# Redesigning a minibinder for a Haliotis calmodulin-like protein

The target is calmodulin-like isoform X1 from Haliotis, possibly a single domain of it.

Target sequence: MVSGTNEAVSVPDVFKMFDSDGDGYIPANEIGTPIRALGHVITNTELTALMRSVQVEKRGKVDLKTFQRMADSIQPSDTNRQLKEAFEVIDREGSGNVNATELRHLLTTLGDRMTDDEFNVLLQELDIDKTGNITCSDFIYLMTR

Starting minibinder: PPSPSELREEMREQLREFEEVFRRKLAQARDSATRALIAAIARIARRNLKISFFLEYVRNPFQ

A model of the two together, with the target as the first chain:
Amino acid sequence: MVSGTNEAVSVPDVFKMFDSDGDGYIPANEIGTPIRALGHVITNTELTALMRSVQVEKRGKVDLKTFQRMADSIQPSDTNRQLKEAFEVIDREGSGNVNATELRHLLTTLGDRMTDDEFNVLLQELDIDKTGNITCSDFIYLMTR
Amino acid sequence: PPSPSELREEMREQLREFEEVFRRKLAQARDSATRALIAAIARIARRNLKISFFLEYVRNPFQ
């Protein structure tokens, strides 16, 4: 079910949307987006483990039956807790706040960090230029809205 | 585990693929209700893709 108050979306409906050729299969290297369209927050590391557990990489493509099994096997994630833990990594001082400018700096400038354009694409729903400090709850709201 | 550069490239590729699929589906939709449903699904998938890359990026070993 798609989260929100509007329309319910079934596993078969999502599958058909991503079966671009209409051949009854989705290429294995494209399966992450339809999984996320079902409402799952799954990292690429977790997705790789899931695909190995159902031997998808050996087949190269995913039919509806396998897609349903993958969807059914994903445990509900606590996205708010995951984002809280990520915020705590960023909030090195443990203050419960991170300055919006400092957040951009930490994510865009150290080592092999994101470019400003990549950061903007990734976090475009955050209004970093207009907020001085971001609390953990504000961060979670902005990432999940 | 992938390097930060590999994660960024994976993000770009997945977003490009995402946009092409949804662009095609929106172009094929014949009524406004279908377009609204596709747009709602796209919003959820895009949000969850971005969150997933953020989590993997922050958890990356360079931390």

All structures and effects on binding here are computed predictions, presumably reasonable but never measured.

## The second helix and the edge of the first

Round 1 puts leucine in place of binder Arg47, isoleucine in place of Asn48 and asparagine in place of Glu56, all on the second helix. Arg47 hydrogen-bonds to the target backbone at Thr144, Asn48 at Arg36, and Glu56 at Asn44 and Thr45. The combination is predicted to diminish binding greatly, and the starting design remains the current lead. No reliable bound arrangement emerges. Disrupted backbone hydrogen bonds are a plausible cause, but no single substitution can be blamed.

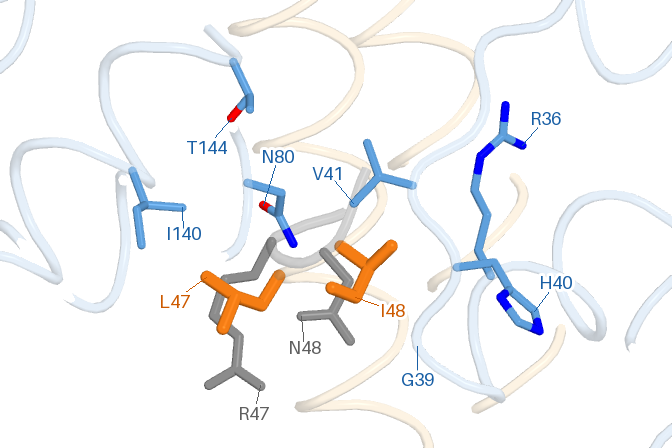
Binder Ile48 and Leu47 (orange) in place of Asn48 and Arg47 (gray), with target residues including Arg36, Val41 and Thr144 (blue). Each close-up shows one of several predicted models, with close polar atoms joined by dashes; the text counts only contacts that most of the models share.

Round 2 puts glutamine in place of binder Glu17, a first-helix residue with no lasting target contact. The predicted effect is positive, and this becomes the current lead. Gln17 only grazes target Asn29, which explains little. Removing a negative charge near target Glu30 may ease repulsion.

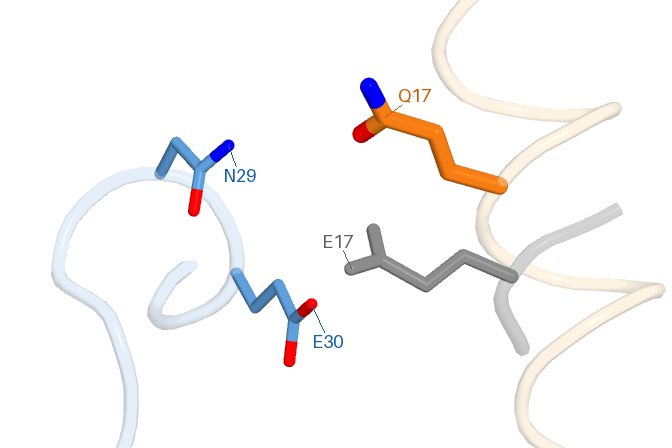
Glutamine in place of binder Glu17, with target Asn29 and Glu30.

Round 3 tries lysine in place of binder Asn48, which bonds to the backbone of target Arg36 and rests against His40 and Val41. It comes out far behind in the prediction and is dropped. The lysine bonds instead to the backbone of target Arg145, while binder Arg47 leaves target Thr144 and sits near the like charge of Arg145. A new salt bridge between binder Lys50 and target Glu118 does not compensate. The site probably suits a short, neutral amide better than a long cation.

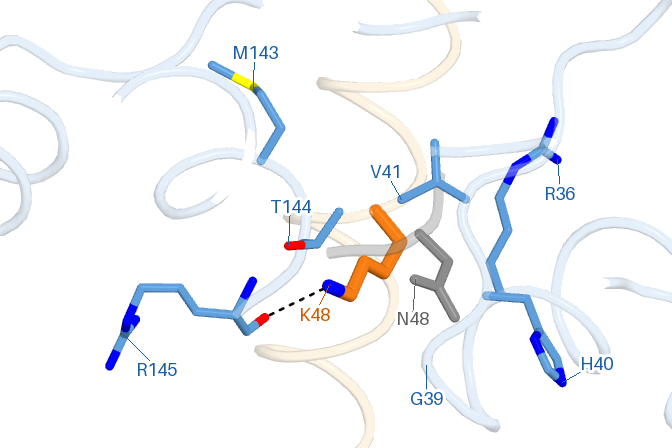
Lysine in place of binder Asn48, with target Arg36, His40, Val41 and Arg145.

## The hydrophobic surfaces

Round 4 gives the binder leucine in place of Val21, arginine in place of Gln28 and valine in place of Pro61. Of these, only Val21 has a steady partner, target Phe18. The set is predicted to be neutral and is not kept. Leu21 still meets that ring, and Val61 brushes target Leu110 and Gly111. The binder shifts, bringing its Pro4 and Arg8 to target Asp112 while its Phe54 and Glu56 lose some contacts, so gains and losses may cancel.

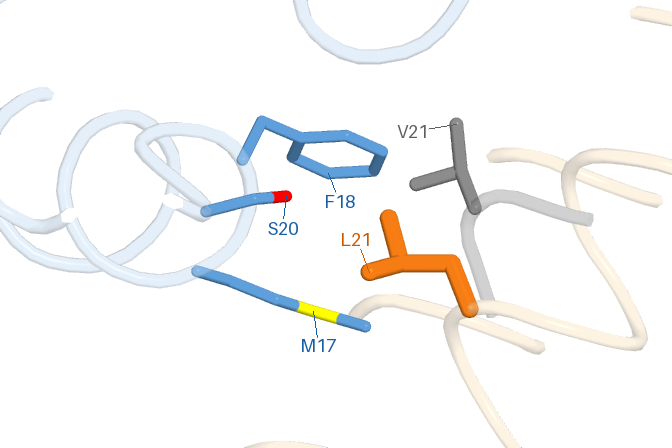
Leucine in place of binder Val21, with target Met17, Phe18 and Ser20.

Round 5 puts phenylalanine in place of binder Lys50, which just reaches target Arg113. This is predicted to be deleterious, and the current lead stands. The ring settles against target Leu107, Arg113 and Met143, but binder Phe54 loses target Ala86, and binder Arg59 loses its salt bridge to target Glu46. Accommodating the extra bulk may unsettle the rest of the helix.

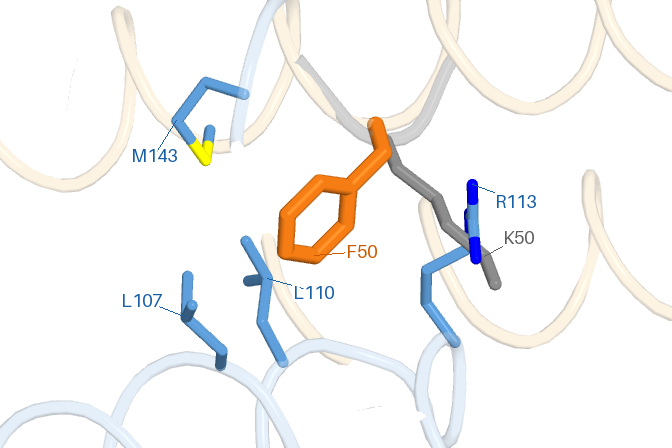
Phenylalanine in place of binder Lys50, with target Leu107, Arg113 and Met143.

Round 6 tries tyrosine in place of binder Phe54, which occupies a target pocket lined by Leu83, Ala86, Ile90, Leu106, Leu107, Leu110, Phe139 and Met143. The predicted effect is negative, so phenylalanine stays. Tyrosine remains in the pocket but loses Ile90, Leu107 and Leu110, although binder Glu56 gains a hydrogen bond to target Thr43. The added hydroxyl is probably costly to bury among nonpolar side chains that cannot replace its bonds to water.

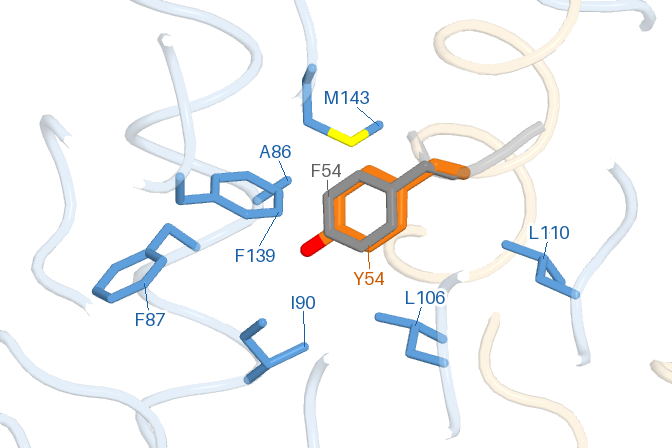
Tyrosine in place of binder Phe54, with target Ala86, Ile90, Leu106, Phe139 and Met143.

## Around target Arg36 and Asn44

Round 7 puts methionine in place of binder Ile41, tryptophan in place of Arg47 and leucine in place of Ser52. Ile41 lies against target Val9 and Met17, Arg47 bonds to the backbone of target Thr144, and Ser52 bonds to target Arg36. The variant comes out far behind in the prediction and is discarded. It cannot be placed on the target with confidence. Crowding or loss of the arginine's bond could contribute, but the effects are not separable.

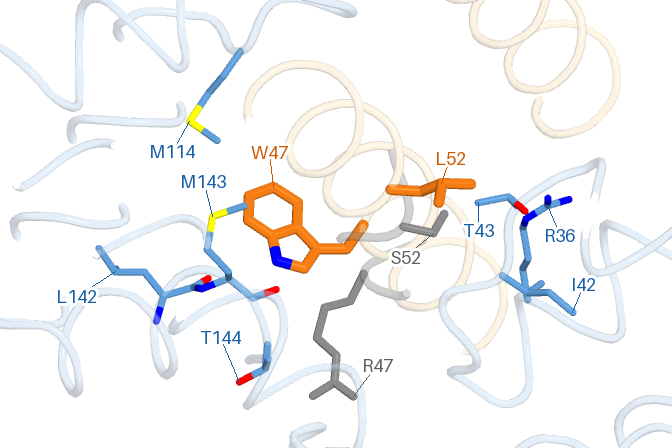
Tryptophan and leucine in place of binder Arg47 and Ser52, with target Arg36, Ile42 and Thr144.

Round 8 combines methionine in place of binder Leu15, leucine in place of Val21 and proline in place of Asn48. The old residues meet target Arg113, Phe18 and the Arg36 backbone, respectively. Binding is predicted to diminish sharply, and none is kept. Met15 now meets target Leu110 and Gly111, Leu21 keeps target Phe18, and Pro48 touches target Gly39 and Val41 without the hydrogen bond. Proline is the likeliest suspect, since it removes the side-chain amide and tends to distort helices.

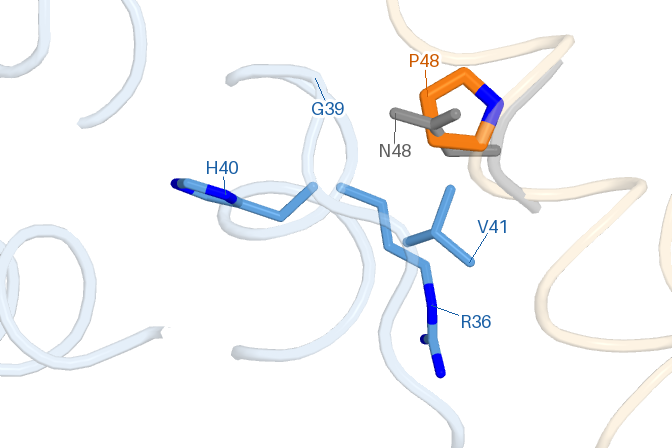
Proline in place of binder Asn48, with target Arg36, Gly39, His40 and Val41.

Round 9 puts threonine in place of binder Arg8, tyrosine in place of Met11 and lysine in place of Glu19. Arg8 grazes target Thr109, Met11 rests on target Leu110 and Gly111, and Glu19 has no steady partner. The set is predicted to boost binding, and all three join Gln17 in the current lead.

Tyr11 lies against target Asn44 and bonds to its backbone, Thr8 brushes target Leu110, and Lys19 stays free. Elsewhere, binder Gln14 gains a hydrogen bond to target Arg36, and binder Arg46 a salt bridge to target Asp112. A richer polar network may explain the gain, though the credit belongs to the set.

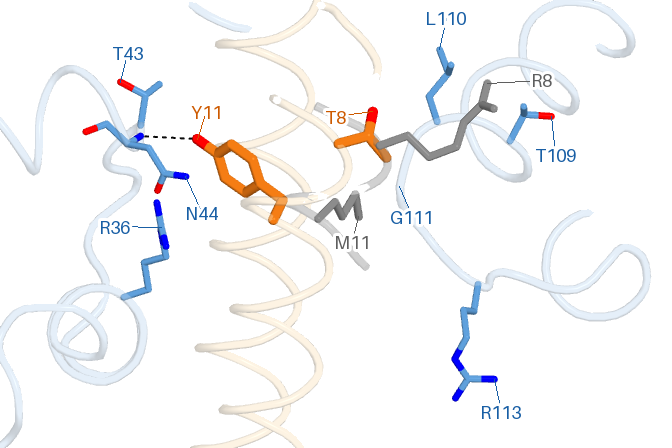
Tyrosine and threonine in place of binder Met11 and Arg8, with target Arg36, Asn44, Thr109 and Leu110.

Round 10 tries asparagine in place of binder Gln14, aspartate in place of Lys25 and glutamate in place of Tyr57. Gln14 bonds to target Arg36 and Asn44, Lys25 lies on target Met17, and Tyr57 has no persistent contact. The predicted effect is strongly negative, leaving the current lead unchanged. Asn14 and Asp25 only skim the target, Glu57 meets nonpolar target Leu110, and binder Tyr11 loses target Asn44. The shorter side chains at 14 and 25 may lack the necessary reach.

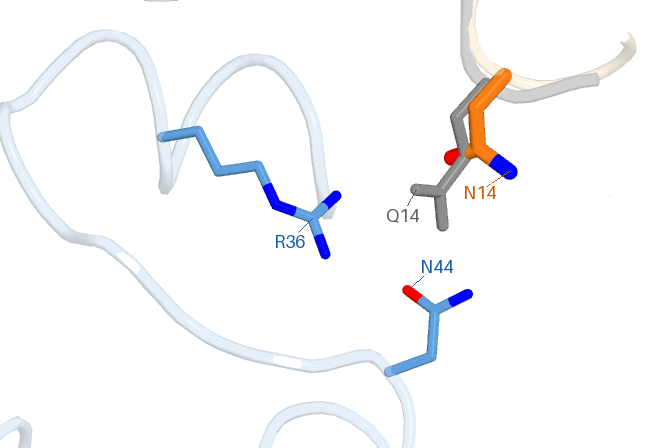
Asparagine in place of binder Gln14, with target Arg36 and Asn44.

Round 11 puts phenylalanine in place of binder Tyr11, aspartate in place of Gln14 and proline in place of Arg59. Tyr11 and Gln14 both bond to target Asn44, and Arg59 pairs with target Glu46. This is predicted to be highly deleterious and is set aside. With no dependable complex to inspect, the reasons are chemical guesses: phenylalanine lacks the hydroxyl, aspartate is shorter and charged, and proline cannot form a salt bridge.

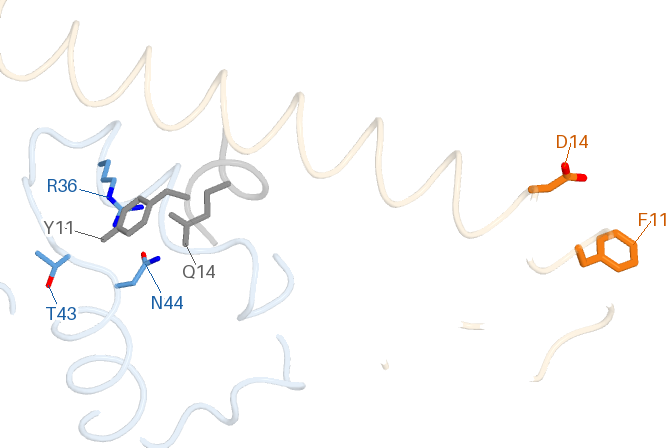
Phenylalanine and aspartate in place of binder Tyr11 and Gln14, overlaid on the earlier pose beside target Arg36, Thr43 and Asn44.

## The far end of the second helix

Round 12 tests lysine in place of binder Glu56, which touches target Thr43 and bonds to the backbone of target Asn44 and Thr45, as well as the Thr45 side chain. It comes out far behind in the prediction, and glutamate stays. This substitution alone leaves the binder without a convincing placement. These target residues begin a helix, where exposed backbone NH groups welcome a carboxylate, and lysine presumably cannot fill that role.

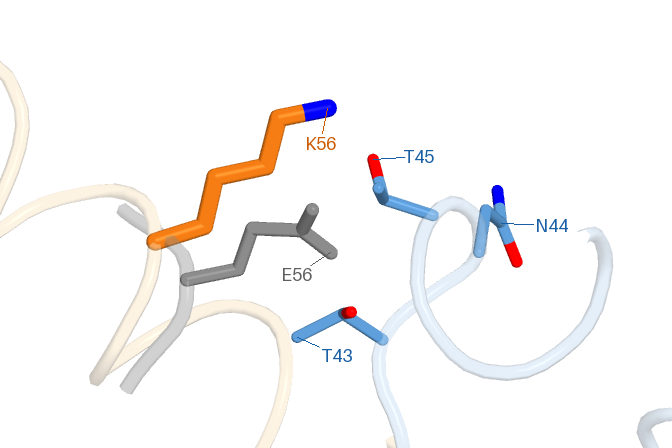
Lysine in place of binder Glu56, with target Thr43, Asn44 and Thr45.

Round 13 brings leucine in place of binder Tyr11, threonine in place of Lys19 and histidine in place of Leu55. Tyr11 bonds to the backbone of target Asn44, Lys19 has no steady contact, and Leu55 rests against target Gln82 and Leu83. Binding is predicted to diminish greatly, so the current lead holds. The bound arrangement is uncertain. Losing the tyrosine's bond or making position 55 more polar could each matter.

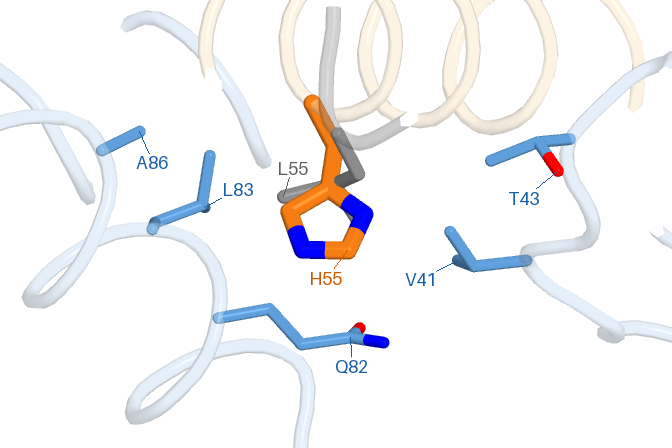
Histidine in place of binder Leu55, with target Val41, Gln82, Leu83 and Ala86.

## Side contacts along both helices

Round 14 puts arginine in place of binder Ile44, which sits against target Ala37. The substitution is predicted to be neutral and is not carried forward. Arginine bonds to the backbone of target Glu7 and Ala37 and lies along target Val9 and Gly39. These contacts may merely repay the cost of immobilizing a flexible, well-hydrated side chain.

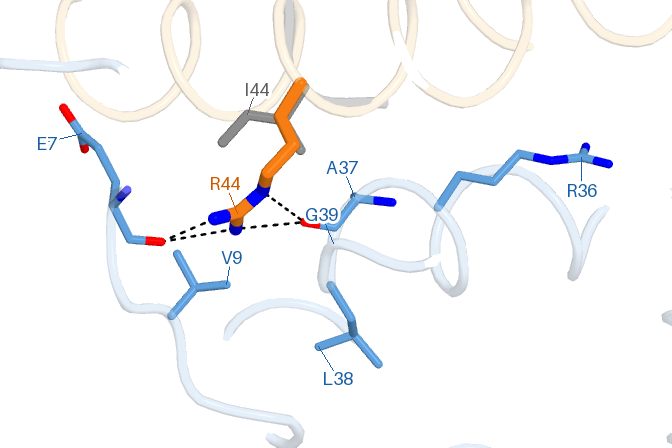
Arginine in place of binder Ile44, with target Glu7, Val9, Ala37 and Gly39.

Round 15 tries aspartate in place of binder Glu10, which hydrogen-bonds to target Asn44. The variant comes out about level in the prediction, and Glu10 is retained. The shorter acid loses the bond and hardly reaches Asn44, suggesting that this particular bond contributes little.

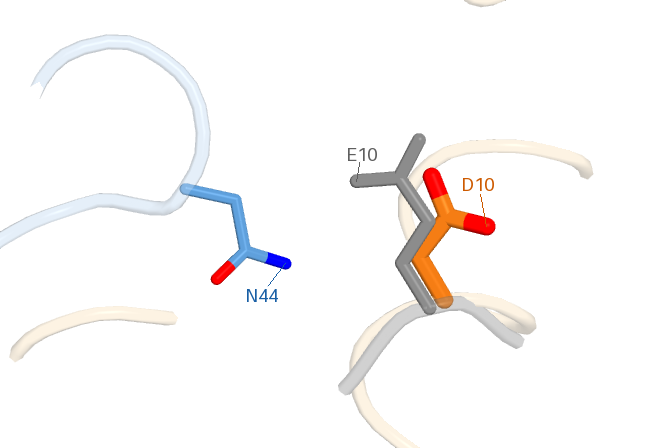
Aspartate in place of binder Glu10, with target Asn44.

Round 16 combines arginine in place of binder Lys25, valine in place of Ile41 and alanine in place of Ser52. Lys25 touches target Met17, Ile41 touches target Val9 and Met17, and Ser52 bonds to target Arg36 and the Ile42 backbone. Predicted binding is essentially unchanged, and the current lead stays. Arg25 bonds to the target backbone at Lys16, Met17 and Asp19, Val41 keeps the old partners, and Ala52 makes only light contact. The serine's bonds are either dispensable or offset by the gains.

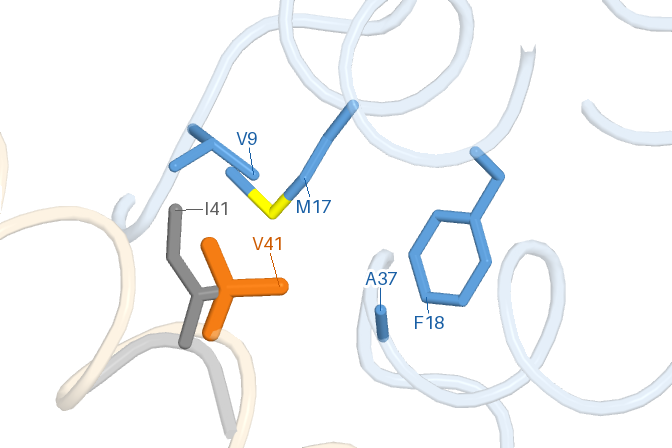
Valine in place of binder Ile41, with target Val9, Met17, Phe18 and Ala37.

## The pocket and its neighbors

Round 17 puts glutamate in place of both Ile38 and Arg43 of the binder, and lysine in place of Phe54. Ile38 grazes target Met17, Arg43 has no steady partner, and Phe54 fills the pocket around target Ile90 and Phe139. The predicted effect is strongly negative, and the set is dropped. No trustworthy pose results. A charge in a pocket that disfavors even tyrosine is a likely cause, though the glutamates may contribute.

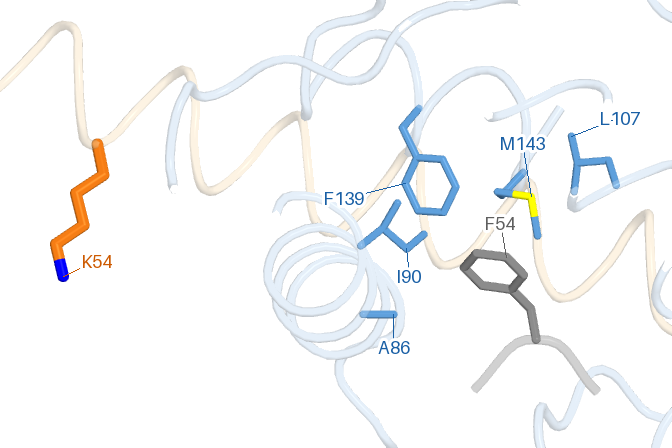
Lysine in place of binder Phe54, overlaid on the earlier pose among target Ala86, Ile90, Leu107, Phe139 and Met143.

Round 18 tries tryptophan in place of binder Arg24 and histidine in place of both Phe53 and Glu56. Arg24 bonds to target Ser20, Phe53 rests on target Leu110, and Glu56 bonds to target Asn44 and Thr45. The variant comes out far behind in the prediction and is not kept. Its position on the target is unresolved. Losing the carboxylate at 56 fits the earlier rounds, but is not isolated here.

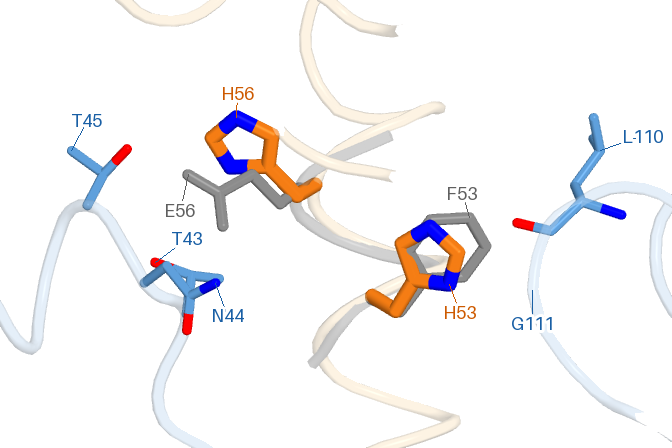
Histidines in place of binder Glu56 and Phe53, overlaid on the earlier pose beside target Asn44, Thr45 and Leu110.

## The whole interface

The best design is the round 9 lead, carrying Thr8, Tyr11, Gln17 and Lys19. It comes out far ahead of the start in the prediction, with a confidently modelled interface.

Final sequence: PPSPSELTEEYREQLRQFKEVFRRKLAQARDSATRALIAAIARIARRNLKISFFLEYVRNPFQ

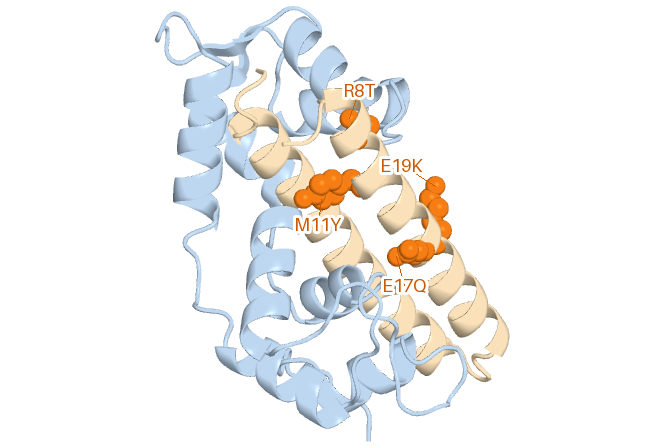
The final complex, with the target pale blue, the binder pale orange and side chains that differ from the start as orange spheres.

On the binder's second helix, the predictions favor phenylalanine at 54 for the nonpolar pocket, asparagine at 48 for the backbone of target Arg36, and glutamate at 56 for target Asn44 and Thr45. Single substitutions support each of these. On the first helix, they favor neutral glutamine over glutamate at 17. Binder Tyr11 and Gln14, reaching target Asn44, also look valuable, as do binder Arg47 and Leu55, but that evidence comes only from combined substitutions.

Binder positions 10 and 44 tolerate the replacements tried, as do 21, 25, 41 and 52 in certain combinations, and extra contacts alone do not ensure a predicted gain. The predictions argue against a hydroxyl or charge at 54, lysine at 48 or 56, phenylalanine at 50 and, less certainly, a shortened side chain at 14 or proline within the second helix.